The starting design is a 94-residue minibinder that has no dependable modelled position on its target, a bacterial protein containing a LAGLIDADG homing endonuclease domain. All structures and binding outcomes here are computed estimates, and none has been measured.

Target sequence: MSKGIQNIGVALGNYIAGFTDGEGSFNVSIKHRLDYRDEWKLCASFNISQRDRVILAKIKDTLGCGTLRERKDGVIYYEVTNIKSLQEIIVPFFQRFGFLSARKKKNFSIFKEIVEKMYRGDHLNHIGRKEILQLREKLNDDRGRKRTYSLSDVYKEESSETIRKTPENGEDIVQSHGQP

Starting binder: DDDDDDDFSFAFFGFGSKSISEFLAKAAALLKKSPKEFIKFVAKEAKGIEDDEAERAIFYLIHEFLSKAGASPEEYEKFQLQLFDYILEEEESQ

The two are predicted to dock like this:
């Protein structure tokens, strides 16, 4: 339990939770890393975007973690990508100051599970990473945000080579085509 | 599966509002008529609530109404900043 959230006033904590319920996003992205034996990296992130950086700076100061960045179109992002901060500050904060919308509750629950697995290092082995990617397929599945890579993209080469590598790659995927 | 249970299950008590449904109807009308009166009404209702879950519901509803009401992003952000500062000032004066 992070001691940073103990110092947050109750009304301000509830405000941030309500704000985030409307404006926040929980994401897991896949990055291609050619400099490692394992070519794929997972990145969990929590973010809030606004055009006015002042409110985001106040939220960042209150939560005690994260960074601000500006997109080329002027939109400001408050982001938390450090897995320790996600596990020790962000997840406990929103467990205490919970969401009300069904969509955000579902996405936070999935995100929390992914962060917990990543905090333990489960993403560093092949089986644990596959489990996380399966969870990711459910994350934000009701909205068409474009993803650079999906589960099938990560294992696409193995699927193409199925002719020669029969069973070992056959356990790759239960790819969900259906929504929800 | 009836909406009355939702109002009751929130145990929502605002000053001058008897249910979430009444709060939402008044808030929506005020937002369209006068954003200044909307922020004052919402801040006053939130200040008087002792229940953390009910207070979070008010702040969530504010974000939902602003998002659905078609306010420009700039208007939305300025309104949220004013609300943040109002809450912080109230907590510090206590």
């Amino acid at each position: 339990m992070s001691k940073g959230i103990q110092n947050i006033g109750v009304a301000l904590g509830n405000y941030i939770a309500g704000f985030t319920d409307g404006e926040g996003s929980f994401n897991v992205s896949i990055k291609h890393r050619l400099d490692y034996r394992d070519e794929w990296k997972l990145c969990a992130s929590f973010n809030i975007s606004q055009r006015d950086r002042v409110i985001l700076a106040k939220i960042k100061d209150t939560l005690g973690c994260g960074t601000l960045r500006e997109r080329k179109d002027g939109v400001i992002y408050y982001e938390v990508t450090n897995i320790k901060s996600l596990q020790e500050i962000i997840v406990p904060f929103f467990q205490r100051f919970g969401f009300l919308s069904a969509r955000k509750k579902k996405n936070f629950s999935i995100f929390k599970e992914i962060v917990e697995k990543m905090y333990r290092g489960d993403h560093l082995n092949h089986i644990g990473r596959k489990e996380i990617l399966q969870l990711r397929e459910k994350l934000n599945d009701d909205r068409g945000r474009k993803r650079t890579y999906s589960l099938s993209d990560v294992y696409k080469e193995e699927s193409s080579e199925t002719i020669r590598k029969t069973p070992e790659n056959g356990e790759d995927i239960v790819q969900s085509h259906g929504q929800p | 599966d009836d909406d009355d249970d939702d109002d009751f299950s929130f145990a929502f008590f605002g000053f001058g509002s008897k249910s979430i449904s009444e709060f939402l109807a008044k808030a929506a009308a005020l937002l369209k008529k006068s954003p200044k009166e909307f922020i004052k009404f919402v801040a006053k209702e939130a200040k008087g609530i002792e229940d953390d879950e009910a207070e979070r519901a008010i702040f969530y509803l504010i974000h939902e109404f602003l998002s659905k009401a078609g306010a420009s992003p700039e208007e939305y952000e300025k309104f949220q900043l004013q609300l943040f500062d109002y809450i912080l000032e109230e907590e510090e004066s206590q």

Every mutation is in the binder, and each variant is made from and compared with the current lead, initially the starting design.

Does Asp5Arg impair binding to the target? No, predicted binding stays about the same. The mutation reverses a charge in the binder's acidic N-terminal loop, but neither version settles into a reliable pose, so there are no contacts to compare. The starting design remains the current lead.

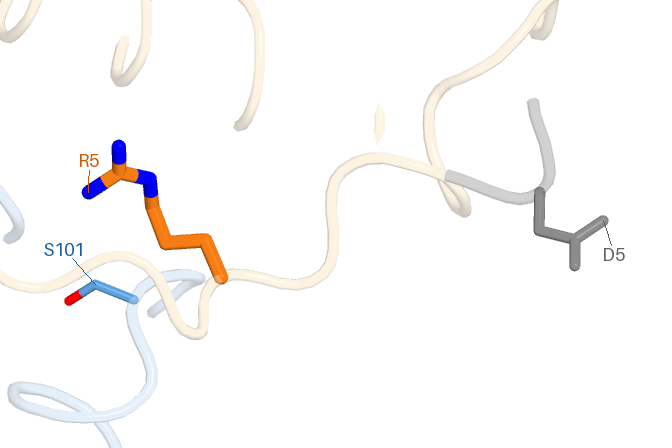
Asp5Arg near target Ser101, with the old binder laid onto the new pose, the old side chain gray, the new one orange and target residues blue. These views use one predicted model apiece and draw its polar contacts as dashes; some don't hold up in repeat predictions, and the text doesn't count them.

With Phe8Thr, Glu55Gln and Ala71Leu together, is binding tightened or loosened? Greatly tightened, by the look of the prediction. The binder now takes a definite pose, in which Gln55 on its third helix rests against target Ala11 and Asn14 and hydrogen-bonds to the latter. Thr8 and Leu71, both in loops, make no lasting target contact. A neutral amide plausibly suits Asn14, but the credit cannot be divided among the mutations. This variant becomes the current lead.

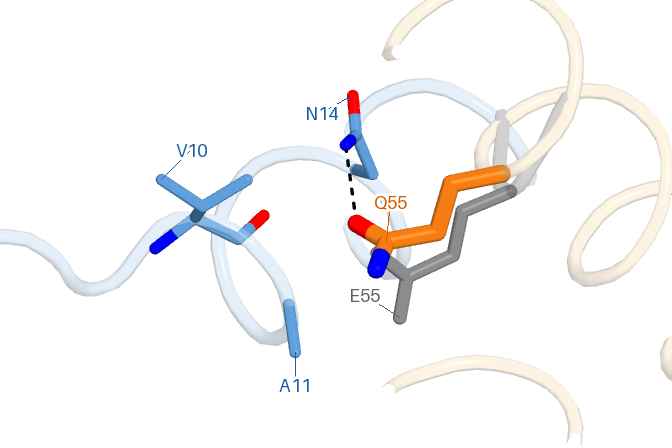
Glu55Gln with target Val10, Ala11 and Asn14.

Explain what Leu83Gln does to binding. It is predicted to impair it. Leu83, on the binder's fourth helix, lies against target Tyr15, and glutamine does too. Since the contact survives, the likely cause is its chemistry: a polar amide covers an aromatic ring less favorably than leucine's hydrocarbon. Leu83 stays.

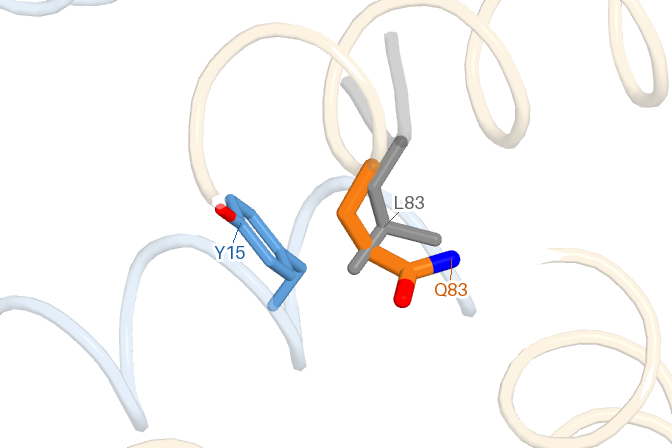
Leu83Gln beside target Tyr15.

Does Arg56Gln impair binding? No, the model leaves binding essentially intact. Arg56, on the third helix, hydrogen-bonds to target Asn14 and the backbone of Gly98, while lying against Ala17 and Phe97. Glutamine keeps the Asn14 bond and the packing on Phe97 and Gly98, loses Ala17, and bonds to the backbone of target Arg96 instead of Gly98. Reach and hydrogen bonding may matter more than charge here. With nothing gained, Arg56 is kept.

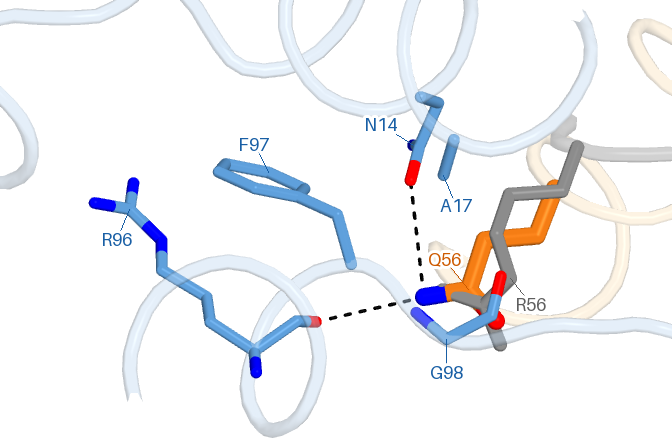
Arg56Gln among target Asn14, Ala17, Arg96, Phe97 and Gly98.

With Leu88Phe, is binding tightened or loosened? Loosened, according to the prediction. Both side chains only graze target Leu12 from the fourth helix, so the larger ring adds no packing. Binder Lys47 gains contact with target Ala11, while binder Glu91 loses that contact and its bond to the backbone of target Val10. The extra bulk may unsettle this end of the helix, and the mutation is dropped.

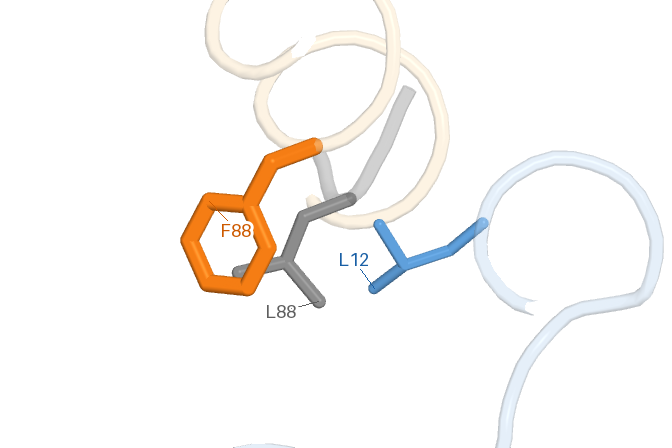
Leu88Phe near target Leu12.

Explain what Glu53Ala does to binding. It enhances predicted binding. Glu53, on the third helix, leans on target Leu100, whereas alanine makes no steady contact. Elsewhere, binder Tyr76 meets target Glu23, binder Phe84 leaves target Ile55, and binder Glu77 shifts toward target Gln50 and away from the like charge of target Asp52. Removing an acid from a hydrophobic neighbor and easing that repulsion could both help. Ala53 joins the current lead.

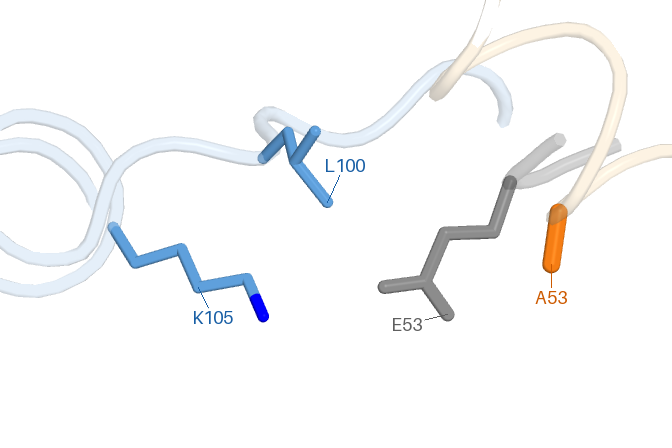
Glu53Ala with target Leu100 and Lys105.

Does Tyr60Leu impair binding? Yes, binding is predicted to weaken. From the third helix, Tyr60 spreads across target Asp21, Leu100 and Ser101, while leucine merely brushes target Gly18 and Gly22. Binder Arg56 picks up contacts with target Asn14 and Leu100, but these apparently do not replace the long, flat ring. Tyr60 is retained.

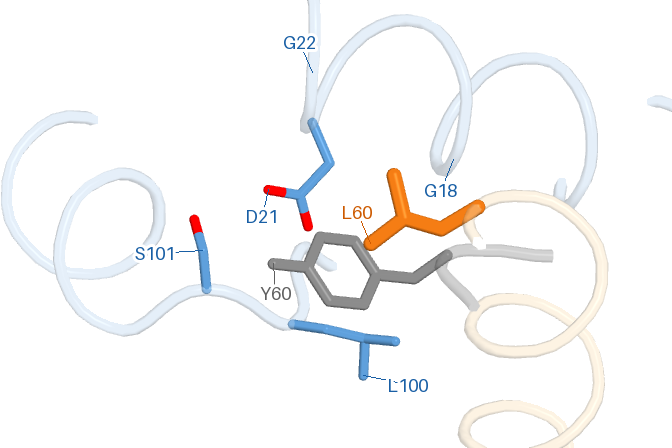
Tyr60Leu with target Gly18, Asp21, Gly22, Leu100 and Ser101.

With Asp52Glu, Phe59Tyr and Leu83Met together, is binding tightened or loosened? Loosened, the model suggests. On the third helix, Asp52 only skims target Val10 and Asn14, whereas the longer Glu52 packs against Val10 and forms a salt bridge with target Arg96. Tyr59 keeps phenylalanine's contacts with target Asn14 and Tyr15 but loses Ala11, as does binder Gln55. Met83 still touches target Tyr15. Poorer coverage of Ala11 may outweigh the salt bridge, though no mutation is tested alone. None is carried forward.

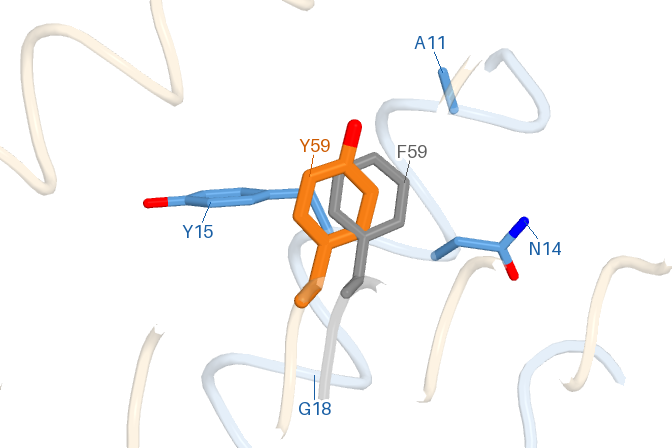
Phe59Tyr with target Ala11, Asn14, Tyr15 and Gly18.

Explain what Glu91Met does to binding. It severely impairs predicted binding. Glu91, on the fourth helix, sits against target Gly9, Ala11 and Leu12 and hydrogen-bonds to the backbone of Ala11 and Leu12. Methionine retains only contact with Ala11. These residues lie at the start of a target helix, where free backbone NH groups welcome a carboxylate, so the mutation probably removes a helix cap. Glu91 stays.

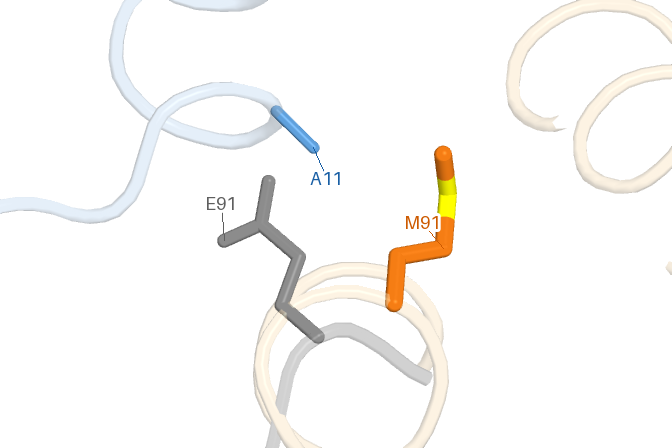
Glu91Met near target Ala11, with the old binder laid onto the new pose.

Does Phe59Arg impair binding? Yes, and the predicted loss is large. Phe59 covers target Ala11, Asn14 and Tyr15, and with arginine in its place the binder has no reliable pose at all. A flexible, charged side chain seems a poor substitute for a nonpolar ring pressed against this helix. The current lead is unchanged.

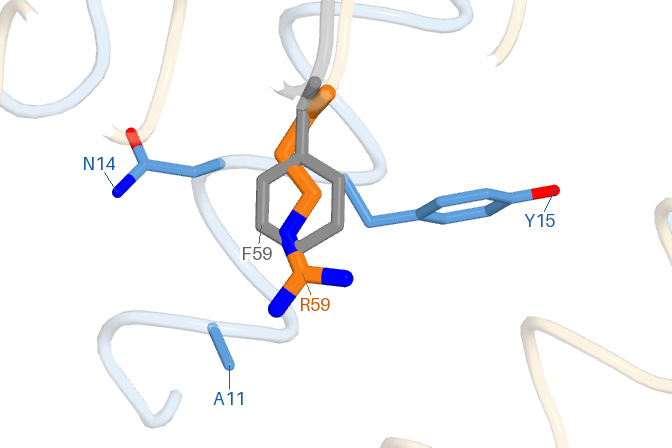
Phe59Arg with target Ala11, Asn14 and Tyr15.

With Phe84Leu, is binding tightened or loosened? Loosened, going by the calculation. Phe84 reaches from the fourth helix to target Leu12, Tyr15, Ile16 and Lys58, while leucine keeps only Tyr15 and Lys58. Binder Leu81 also loses target Lys58, and binder Glu77 returns to the like charge of target Asp52. In this setting, the smaller side chain appears to leave a hydrophobic pocket underfilled. Phe84 is kept.

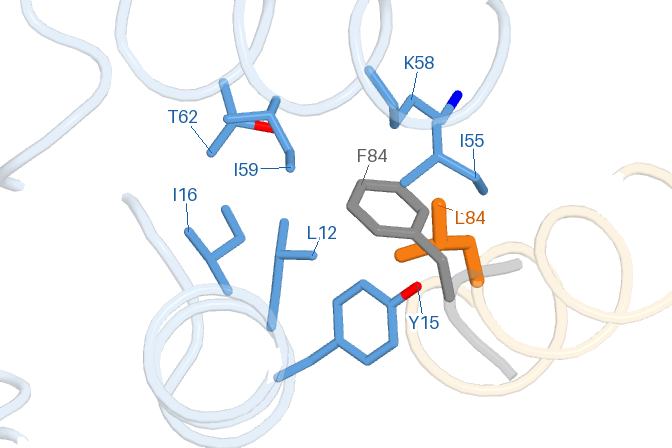
Phe84Leu among target Leu12, Tyr15, Ile16, Ile55 and Lys58.

Explain what His63Leu does to binding. It is predicted to strengthen it. His63, on the third helix, touches target Gly22 and Glu23, whereas leucine settles against target Tyr15, Gly18 and Phe19. A nonpolar side chain plausibly suits these aromatic rings and the space left open by glycine. Binder Gln80 trades a hydrogen bond with target Tyr15 for one with Glu23, which binder Tyr76 releases. Binder Asp52 gains a salt bridge to target Arg96, although binder Arg56 also nears that positive charge. This variant becomes the current lead.

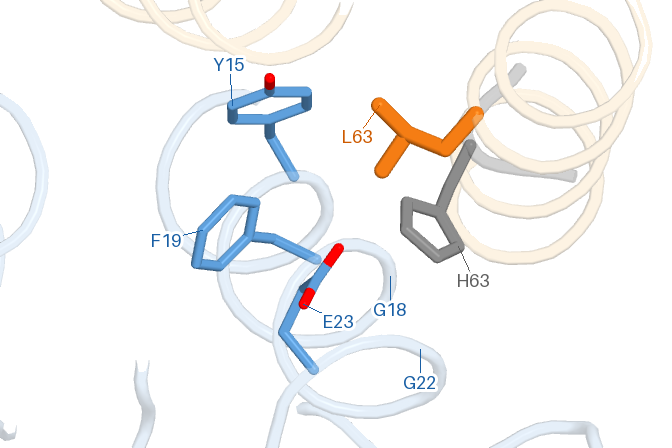
His63Leu with target Tyr15, Gly18, Phe19, Gly22 and Glu23.

Does Gln80Asn impair binding? Yes, predicted binding falls sharply. Gln80, on the fourth helix, hydrogen-bonds to target Glu23 and Gln50, lies against Phe19, and bonds through its own backbone to target Tyr15. Asparagine only grazes target Tyr15 and Ile55. It offers the same amide on a chain one carbon shorter, so reach is the likely problem. Gln80 remains.

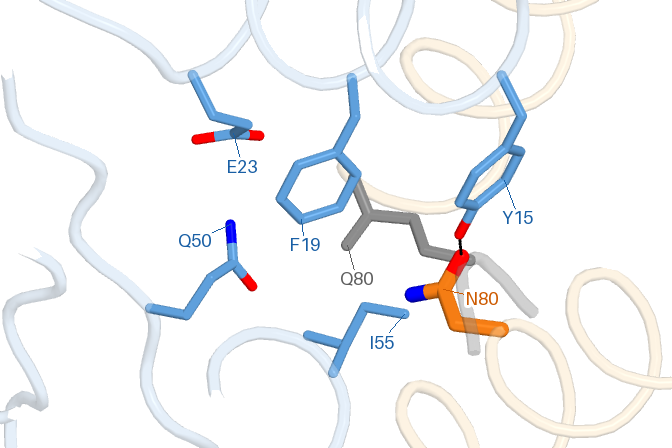
Gln80Asn with target Tyr15, Phe19, Glu23, Gln50 and Ile55.

With Gln55Lys, Arg56Leu and Ile87Met together, is binding tightened or loosened? Greatly loosened, the prediction says. In the current lead, Gln55 and Arg56 both hydrogen-bond to target Asn14, and Ile87, on the fourth helix, fits against target Ala11, Leu12 and Tyr15. The variant has no trustworthy pose. Leucine's side chain cannot hydrogen-bond, and replacing both partners of Asn14 may be too much, but the individual effects are unknown. All three are discarded.

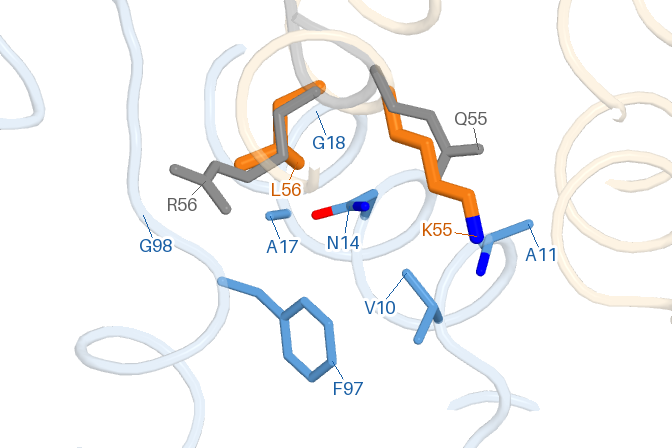
Arg56Leu and Gln55Lys near target Ala11, Asn14, Phe97 and Gly98, with the variant laid onto the earlier design's pose.

Explain what Gln55Met, Leu63His and Glu91Asp together do to binding. They are predicted to weaken it greatly. Met55 keeps contact with target Ala11 and Asn14 and adds Val10, but gives up the Asn14 hydrogen bond. His63 loses target Gly18 and undoes an earlier favorable mutation. Where Glu91 bonds to the backbone of target Val10, Ala11 and Leu12, the shorter Asp91 holds only Leu12. Each could contribute, and none is adopted.

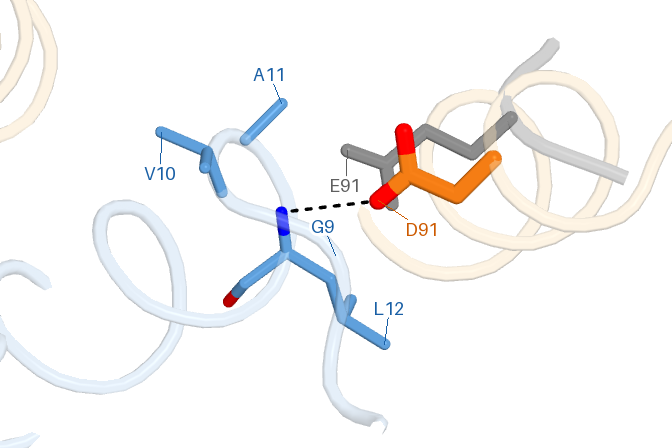
Glu91Asp with target Gly9, Val10, Ala11 and Leu12.

Does Asp7Glu impair binding? No, computed binding is much as before. Neither acid makes steady target contact from the N-terminal loop. The salt bridge between binder Asp52 and target Arg96 disappears, but so does the close approach of binder Arg56 to that arginine, and the effects may cancel. The current lead stands.

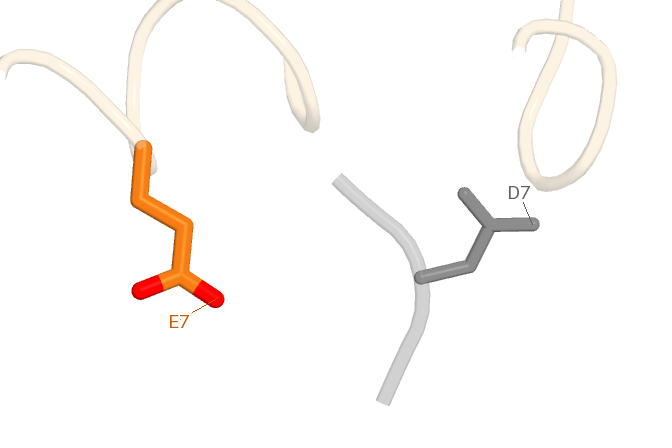
Asp7Glu with the old binder laid onto the new pose and no target residue close enough to draw.

With Phe84Leu, this time in the lead that carries Leu63, is binding tightened or loosened? Seemingly neither, in the model. Leucine again loses target Leu12 and Ile16, but now holds target Ile55 along with Tyr15 and Lys58, while binder Leu88 moves onto Leu12. That repacking may compensate, even though binder Glu91 loses its bonds to the backbone of target Val10 and Ala11. The cost of this mutation appears to depend on its surroundings. Phe84 stays.

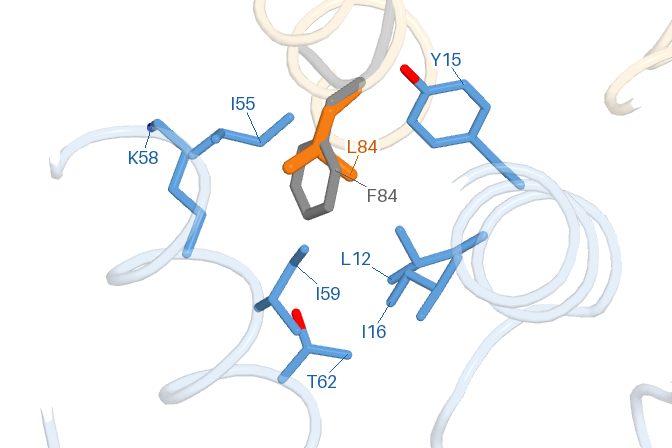
Phe84Leu with target Leu12, Tyr15, Ile16, Ile55 and Lys58.

Explain what Phe59Tyr, Leu81Ala and Glu91Ile together do to binding. They impair predicted binding severely. Tyr59 again loses target Ala11. Leu81, on the fourth helix, touches target Val54, Ile55 and Lys58, but alanine reaches only Lys58. Ile91 rests on target Gly9 and Leu12 without any of glutamate's hydrogen bonds. The result agrees with Glu91Met, although the blame cannot be assigned to one position. The variant is set aside.

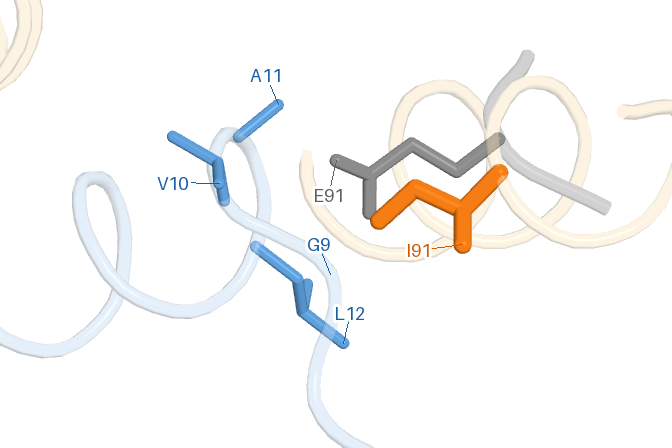
Glu91Ile with target Gly9, Val10, Ala11 and Leu12.

The best design overall carries Phe8Thr, Glu53Ala, Glu55Gln, His63Leu and Ala71Leu. It has a confidently modelled interface and is predicted to bind far better than the starting design.

Final binder: DDDDDDDTSFAFFGFGSKSISEFLAKAAALLKKSPKEFIKFVAKEAKGIEDDAAQRAIFYLILEFLSKAGLSPEEYEKFQLQLFDYILEEEESQ

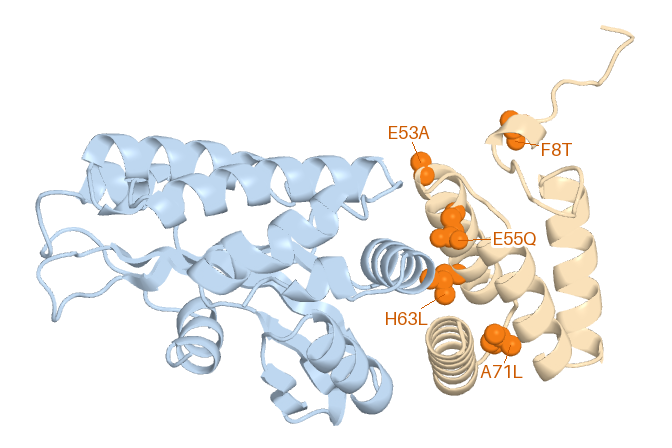
The final complex, with the target pale blue, the binder pale orange and the side chains that differ from the start as orange spheres.

The predictions favor a binder whose third and fourth helices enclose the target helix around Tyr15 in nonpolar side chains. Binder Phe59, Leu63, Leu83 and Ile87 provide that cover, while Leu81 and Phe84 extend it to target Ile55 and Lys58, and Asp85 forms a salt bridge with that lysine. Phenylalanine is the safer choice at binder position 84, although leucine is tolerated in one setting. Position 60 favors tyrosine over leucine for reaching target Asp21 and Leu100.

Around this core, the models favor polar groups with enough reach. Binder Glu91 caps the target helix, and Gln80 spans to target Glu23 and Gln50. Gln55 and either arginine or glutamine at position 56 hydrogen-bond to target Asn14. Alanine does better than glutamate at binder position 53, while the mutations at loop positions 5 and 7 make little difference.

The changes to avoid, by these predictions, are a charge at binder position 59, a polar side chain at 63 or 83, extra bulk at 88, a shorter amide at 80 and loss of the glutamate at 91.